Editing a minibinder against Gar1

The starting design was a 63-residue minibinder that laid a loop and part of its sheet against Gar1, an H/ACA RNA-protein complex component from Thermoprotei. All structures and binding outcomes here were computed, not measured.

Target sequence: MKKLGEIIVKTKDNMLIVKSYVKDPRRLVGAIVYDSSLRRIGRIVDVIGRVDQPHVVVKPENKEILDFVDLGIAYYYIKQKKRSFKRTKRKEKKKRGGKPGGRGRGRRTHRGV

Starting binder: QKELIVMGKDYYSRSKGGYKYVPLYDKNGNIVDAIKVSKNMSDDEIAEKASKDYPDAIFRFRQ

Predicted structure:
């Protein structure tokens, strides 16, 4: 788990606002959030605030969490368990023309071995 | 009277659905609330929604 920021506000719409330590938390939408007691409290659903002071909006898992969540340092977890997606072929972007039939221009001269 | 400032140009918003959260700021630049609004909602509609929870506040919209 990594530090996310400080839980500073419980909104009137039953959300939590976290003042972000992460410079650009846009990639963190969907991450699981834990409070300072390391209790799971919810997920990030939006990023708001100034570019130089971003905040995240956290949706609590349930209403009861709002009654006991500790204001203060929050943590996040992104499930990156498969740290490796070497399916690089997935990136066979159309820029390469994706032309296996490009053999016509590749002349295939026997290298196709 | 409390003055609350609603999102301006230098602010992020990043949500995937038809809704977004709009921060309300106090005069000191601190976020004090965030309001769930439709992405089509006008500034007047946002202020009206916010006024239900902040009936004594004056709302300004920053660009």
């Amino acid at each position: 788990m990594k530090k996310l920021g400080e839980i500073i506000v419980k909104t009137k719409d039953n959300m939590l606002i976290v003042k972000s330590y992460v410079k650009d938390p846009r990639r963190l939408v969907g991450a699981i959030v834990y409070d300072s007691s390391l209790r799971r409290i919810g997920r990030i659903v939006d990023v708001i605030g100034r570019v130089d002071q971003p905040h995240v909006v956290v949706k609590p898992e349930n209403k009861e969490i709002l009654d006991f969540v500790d204001l203060g340092i929050a943590y996040y977890y992104i499930k990156q368990k498969k740290r490796s997606f070497k399916r690089t072929k997935r990136k066979e972007k159309k820029k390469r023309g994706g032309k296996p039939g490009g053999r016509g221009r590749g002349r295939r001269t026997h290298r196709g071995v | 009277q409390k003055e609350l400032i609603v999102m301006g140009k230098d602010y992020y918003s990043r949500s995937k659905g038809g809704y977004k959260y709009v921060p309300l700021y106090d005069k000191n630049g601190n976020i004090v609330d965030a309001i769930k609004v439709s992405k089509n909602m006008s500034d007047d509609e946002i202020a009206e929604k916010a006024s239900k929870d902040y009936p004594d506040a004056i709302f300004r919209f920053r660009q």

In the binder's loop, Tyr11 rested on target Arg50, Tyr12 on Arg26, and Arg14 on Arg26 and Val29. On its second strand, Tyr21 covered target Met15, Asp46 and Val57, and Pro23 met target Ile48. Arg14 and Tyr21 each made a backbone hydrogen bond to target Asp46. Binder Ile31 lay against target Ile48 and His55, while binder Asp33, Asp53 and Tyr54 gathered around target Lys12. Each variant was made from the best design so far, the incumbent, and compared with it.

1. In the case of Asp10 to Trp, Pro23 to Trp and Tyr25 to Asp, predicted binding suffered severely. Binder Asp10 and Tyr25 had only grazed the target loop around Gly49 and Arg50, whereas Pro23 had sat on target Ile48. The variant could not be placed reliably, so its contacts were unknown. Two bulky indoles may have been hard to accommodate, but no single edit could be blamed.

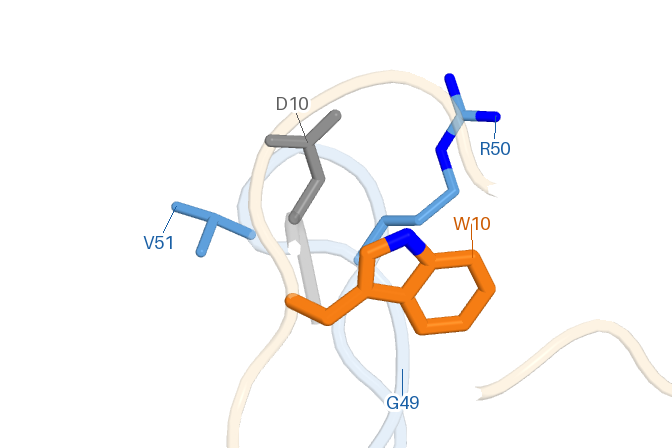
Binder Asp10 to Trp beside target Gly49, Arg50 and Val51, with the old side chain gray, the new one orange and target residues blue. Here and below, any dashes link polar atoms that lie close in one sampled model; the text follows the consensus of the predictions, so the two can differ.

2. With Ser15 to His, Tyr21 to Ile, Tyr25 to Leu and Ile31 to Asn present, the binder's hold was predicted to loosen greatly. No dependable complex emerged. Binder Ser15 and Tyr25 had been peripheral, so likelier causes were the loss of the aromatic ring over target Met15 and Val57 and the arrival of a polar amide where Ile31 had met target Ile48.

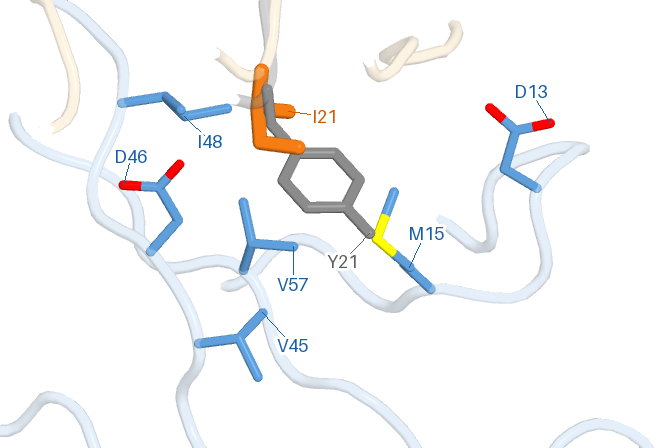
Binder Tyr21 to Ile, with target Met15, Asp46, Ile48 and Val57.

3. Lys20 to Ala, Ile31 to Glu and Lys36 to Arg seemed to diminish predicted affinity sharply. The two binder lysines had merely brushed target Asp46 and Asp13, respectively. Putting a carboxylate where Ile31 had covered target Ile48 and His55 could carry a desolvation cost, although the variant's placement was too uncertain to confirm this.

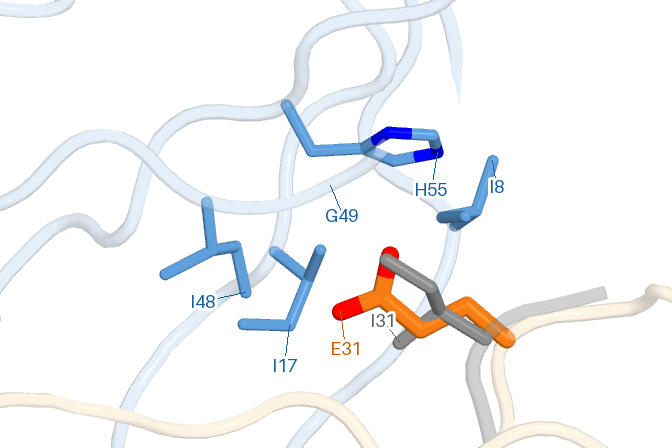
Binder Ile31 to Glu near target Ile17, Ile48 and His55, with the variant laid onto the earlier design's pose.

4. When Met7 to Tyr was introduced, what followed was tighter predicted binding. Methionine, on the binder's first strand, had made no lasting contact, while tyrosine just reached target Arg50. An aromatic ring can pair favorably with arginine, though so light a touch explained the gain only in part. This variant became the incumbent.

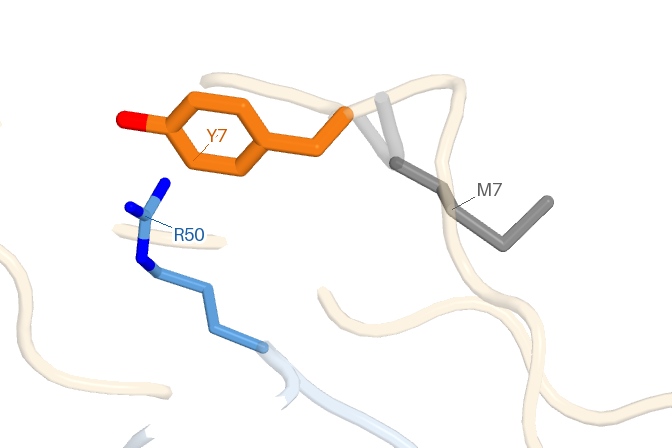
Binder Met7 to Tyr, with target Arg50.

5. Relative to the incumbent, Asp33 to Glu made the design a poorer predicted binder. On the binder's third strand, both residues lay against target Thr11 and Lys12 and hydrogen-bonded to the Lys12 backbone. The contacts therefore did not explain the loss. Perhaps the longer, more flexible glutamate paid more to hold the same arrangement.

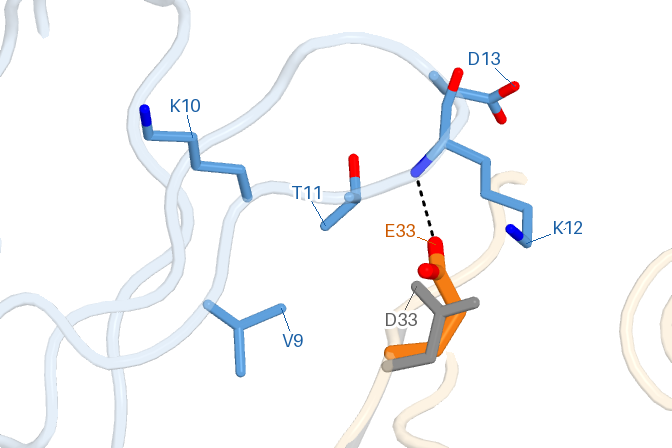
Binder Asp33 to Glu near target Thr11, Lys12 and Asp13, with the old binder laid onto the new pose.

6. For Arg14 to Tyr, Lys20 to Arg and Asp53 to Glu, the computed call was worse. Binder Arg14 only skimmed the target in the incumbent, whereas Tyr14 leaned on target Arg26 and made a backbone hydrogen bond to Asp46. Binder position 20 stayed marginal, and Glu53 exchanged packing on target Lys12 for a backbone hydrogen bond. Elsewhere, binder Tyr11 gained target Gly49, but Asp33 stopped packing against target Lys12. The looser fit around that lysine may have outweighed the gains.

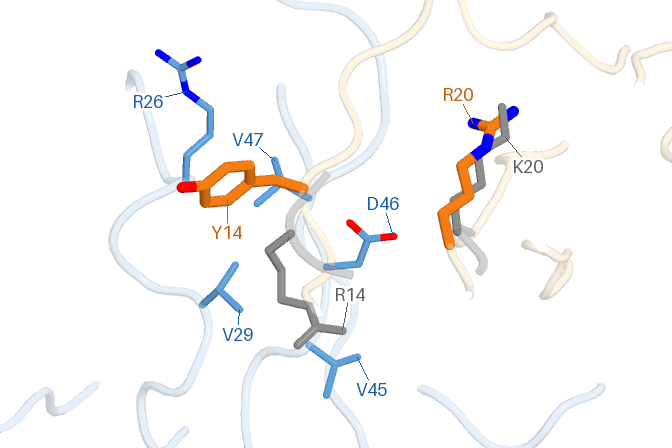
Binder Arg14 to Tyr and Lys20 to Arg, with target Arg26, Val29 and Asp46.

7. As for Tyr12 to Lys, Arg14 to Lys, Tyr21 to Trp and Pro23 to Tyr, predicted binding suffered heavily. The incumbent's Tyr12 had nestled among target Arg26, Val47, Val51 and Pro54, but its replacement scarcely reached Arg26. Binder Trp21 kept target Val57 and a hydrogen bond to Asp46, trading Met15 for Ile48. Binder Lys14 met target Arg26 and Val29, Tyr23 spread over target Ile48, Gly49 and His55, and Tyr11 also gained contacts. These additions apparently could not offset the loss of the original tyrosines.

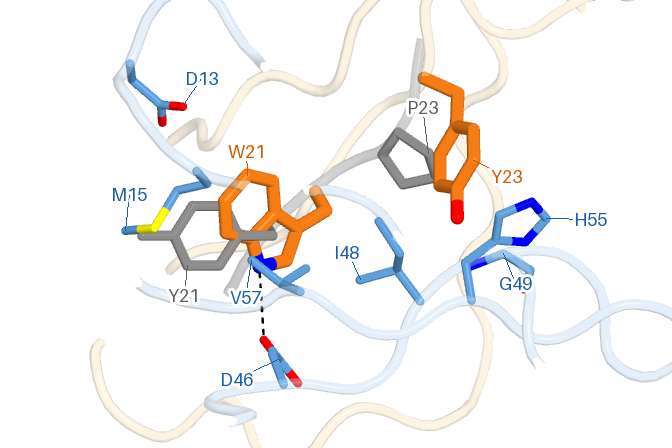
Binder Tyr21 to Trp and Pro23 to Tyr, with target Met15, Asp46, Ile48 and His55.

8. With Tyr7 to Lys in place, the binder's hold was expected to loosen. The light contact with target Arg50 disappeared. A positive side chain would plausibly avoid arginine where an aromatic ring could approach it, and the incumbent kept Tyr7.

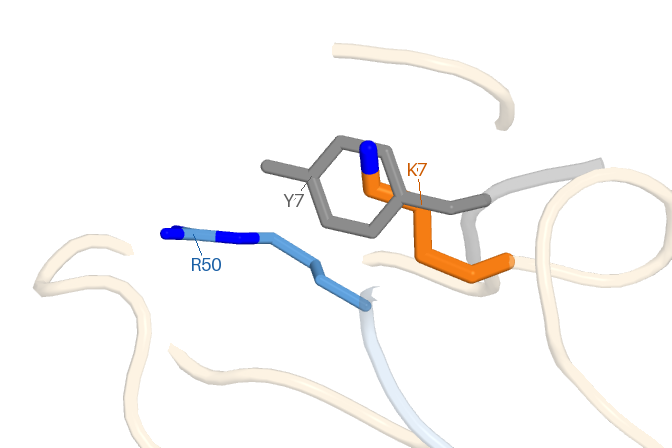
Binder Tyr7 to Lys, with target Arg50.

9. Tyr12 to Asp seemed to diminish computed affinity. Aspartate kept none of the ring's contacts with target Arg26, Val47, Val51 and Pro54, and neighboring binder Tyr11 took over much of that surface without making up the loss. This isolated edit suggested that the patch favored a large, mostly nonpolar side chain over a small charge complementary to Arg26.

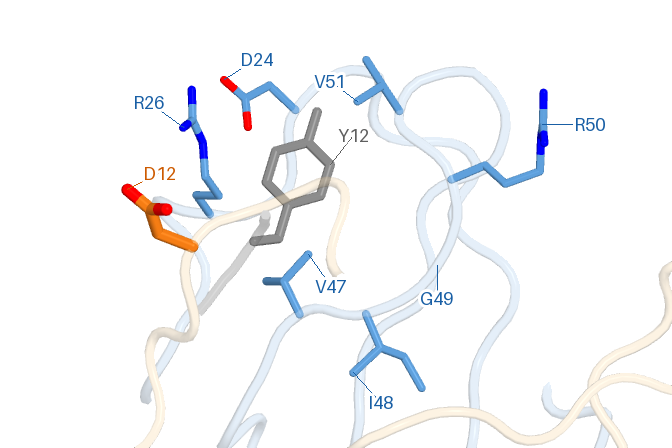
Binder Tyr12 to Asp, with target Arg26, Val47 and Val51.

10. Introducing Tyr12 to Phe, Ser13 to Asp, Arg14 to Met and Asp53 to Glu gave looser predicted binding. Binder Phe12 kept the tyrosine's partners, added target Ile48 and Arg50, and formed a backbone-to-backbone hydrogen bond with Gly49. Binder Met14 settled on target Arg26, Val29 and Val47. However, binder position 13 lost its faint contact with target Asp46 and Val47, and Glu53 hardly reached target Lys12. That retreat, or the new negative charge near target Asp46, may have cost more than the extra packing returned.

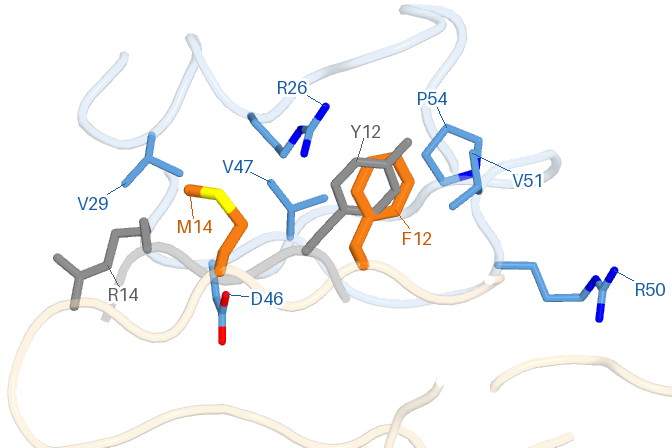
Binder Tyr12 to Phe and Arg14 to Met, with target Arg26, Val29, Val47 and Pro54.

11. Relative to the incumbent, Tyr7 to Ile, Tyr12 to Trp and Arg14 to Leu made a better predicted binder. Trp12 retained target Arg26, Val47, Val51 and Pro54, extended to Pro25 and Ile48, and hydrogen-bonded to the Gly49 backbone. Binder Leu14 fitted against target Arg26 and Val47, while Ile7 made no persistent contact. An indole offers a broad nonpolar face and a hydrogen-bond donor, which probably suited this patch, although its contribution was not isolated. All three edits were carried forward.

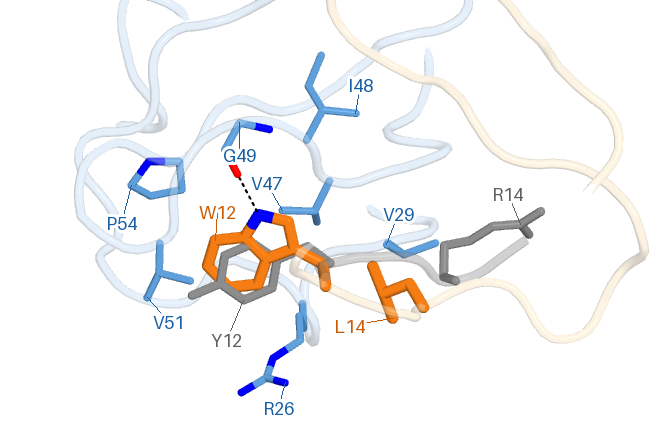
Binder Tyr12 to Trp and Arg14 to Leu, with target Arg26, Val47, Gly49 and Pro54.

12. For Lys36 to Glu, the computed call was no real difference. The lysine, on the binder's third strand, had only brushed target Asp13, and glutamate made no regular contact. Tolerance of a charge reversal suggested that this pairing contributed little. The incumbent retained Lys36.

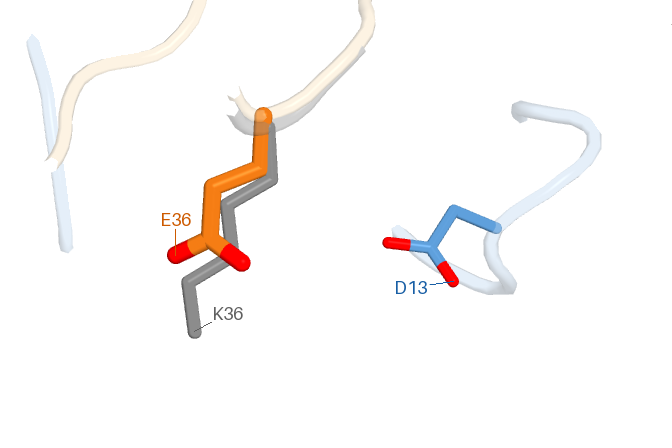
Binder Lys36 to Glu, with target Asp13.

13. In the case of Tyr11 to Met, Asp33 to Tyr, Lys36 to Glu and Asp53 to Leu, modelled binding suffered greatly. Binder Met11 gave up the tyrosine's packing on target Arg50 and Val51. Binder Tyr33 lost both the packing on target Thr11 and Lys12 and the hydrogen bond to the Lys12 backbone, merely grazing Val9. A backbone hydrogen bond from binder Leu53 to target Lys12 and new packing by binder Ile31 and Ala34 did not compensate. Since Lys36 to Glu alone had been neutral, the other edits were likelier causes.

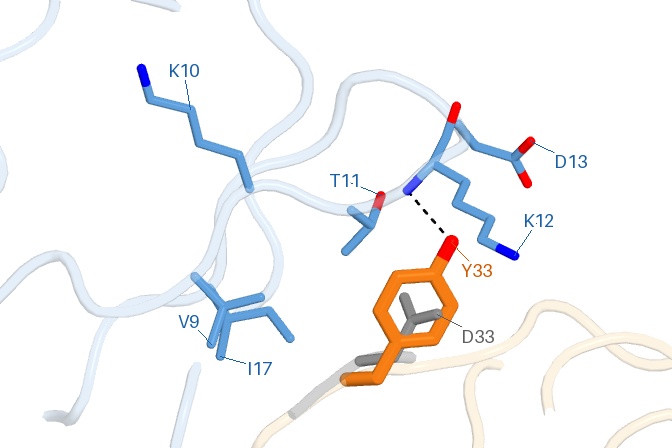
Binder Asp33 to Tyr, with target Val9, Thr11 and Lys12.

14. With Lys20 to Thr, Tyr25 to Asn, Ile31 to Val and Ala34 to Ser present, the binder's hold was predicted to loosen. Binder Ile31 had by now lain against target Ile17 and His55, and the shorter valine kept only His55. Binder Asn25 lost touch with the target, while positions 20 and 34 remained marginal. Binder Tyr11 also slipped off target Val51, and Asp33 came close to the like-charged target Asp13. Thinner packing and repulsion may both have contributed.

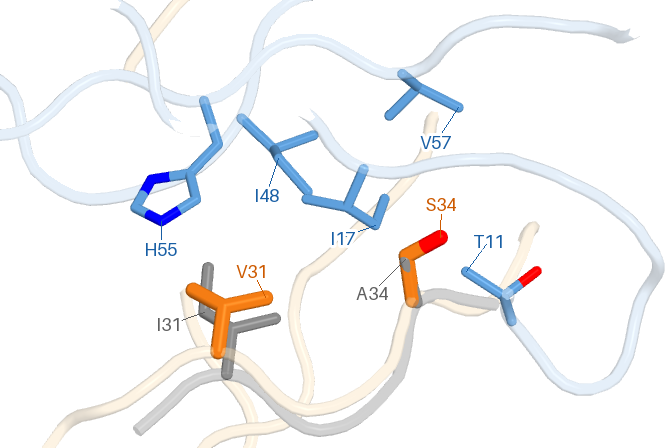
Binder Ile31 to Val and Ala34 to Ser, with target Thr11, Ile17, Ile48 and His55.

15. Tyr11 to Gln seemed to leave predicted affinity essentially intact. Glutamine surrendered the packing on target Arg50 but stayed against Val51 and hydrogen-bonded to its backbone. The polar bond may have roughly repaid the lost ring contact. The incumbent was unchanged.

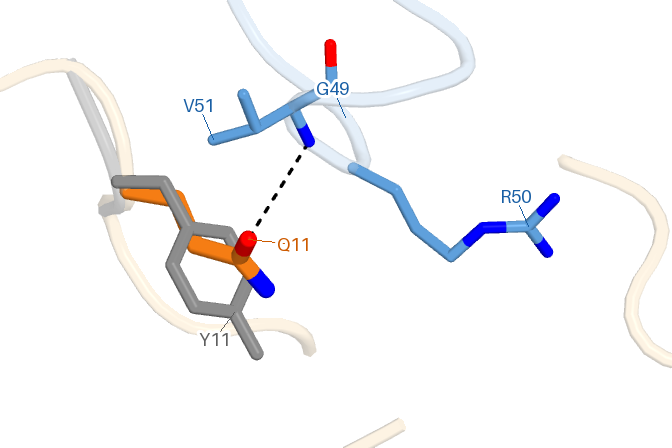
Binder Tyr11 to Gln, with target Gly49, Arg50 and Val51.

16. When Leu14 to Phe, Tyr21 to Lys, Tyr25 to Asn and Asp33 to Met were introduced, what followed was far looser predicted binding. No trustworthy bound arrangement was found. Lysine was probably a poor substitute for the ring over target Met15 and Val57, and methionine's side chain could not reproduce the aspartate's hydrogen bond to the target Lys12 backbone. The separate effects remained unresolved.

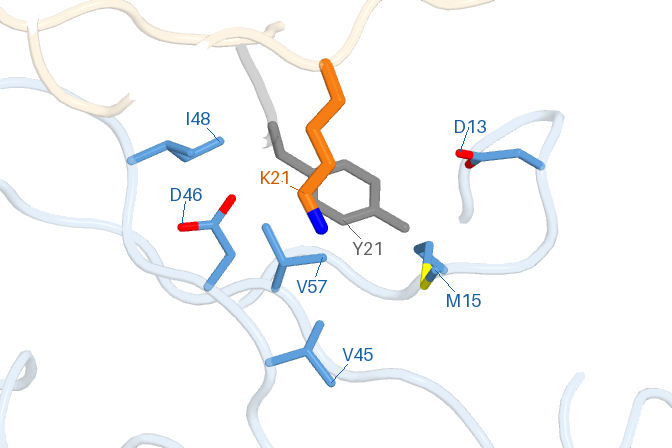
Binder Tyr21 to Lys, with target Met15, Asp46 and Val57.

17. Relative to the incumbent, Tyr11 to Gln, Lys20 to Arg, Leu24 to Phe and Ile58 to Thr made a better predicted binder. Binder position 11 moved from target Arg50 and Val51 to Gly49. Binder Arg20 still only skimmed target Asp46, and positions 24 and 58 stayed off the interface. Nearby, binder Asp10 paired backbone to backbone with target Val51. Binder Trp12 exchanged its side-chain hydrogen bond to target Gly49 for one between their backbones, and also bonded to the Arg50 backbone. Because Tyr11 to Gln alone had been neutral, the other edits may have helped reseat the loop indirectly. All four were kept.

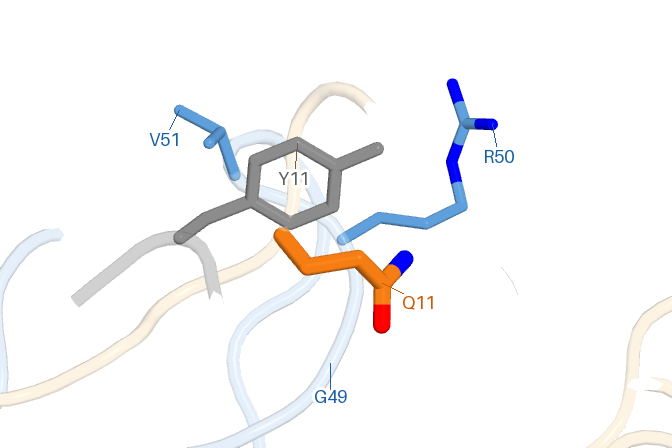
Binder Tyr11 to Gln beside target Gly49, Arg50 and Val51.

Variant 17 was the best design overall and was predicted to bind far better than the start. It differed from the starting binder in carrying Ile7, Gln11, Trp12, Leu14, Arg20, Phe24 and Thr58.

Final binder: QKELIVIGKDQWSLSKGGYRYVPFYDKNGNIVDAIKVSKNMSDDEIAEKASKDYPDATFRFRQ

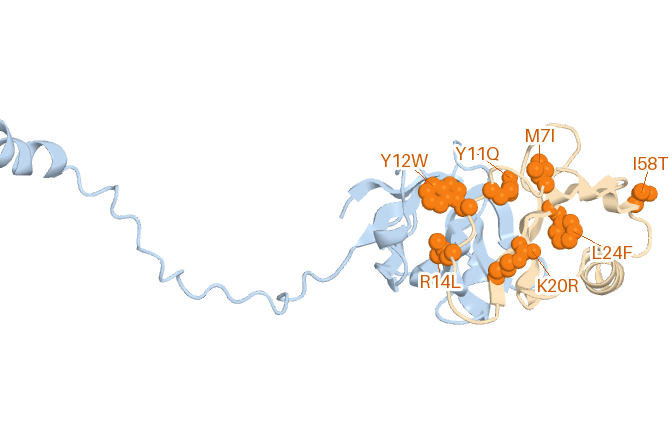
The whole final complex, with the target pale blue, the binder pale orange and side chains that differ from the start as orange spheres.

Against Gar1, the predictions favored a large aromatic residue at binder position 12, covering the patch around target Pro25, Arg26, Val47, Ile48, Val51 and Pro54. The best combination placed tryptophan there and leucine at position 14, with the binder loop hydrogen-bonded to the target backbone from Gly49 to Val51. Binder position 11 accepted either tyrosine or glutamine.

Across the rest of the interface, the predictions favored keeping binder Tyr21 over target Met15, Asp46 and Val57, compact Pro23 on target Ile48, and nonpolar Ile31 against target His55. Binder Tyr25 also remained, finally bonding to the target Arg50 backbone, though all these positions were edited only in groups. At the target Lys12 loop, the short carboxylate of binder Asp33 was preferred even to glutamate, with binder Asp53 and Tyr54 resting on the lysine. The changes to avoid were those seen in poorer variants: charged residues at binder positions 7, 12, 21 or 31, and larger side chains at 23, 33 or 53. Added contacts alone did not ensure better predicted binding when established ones were lost.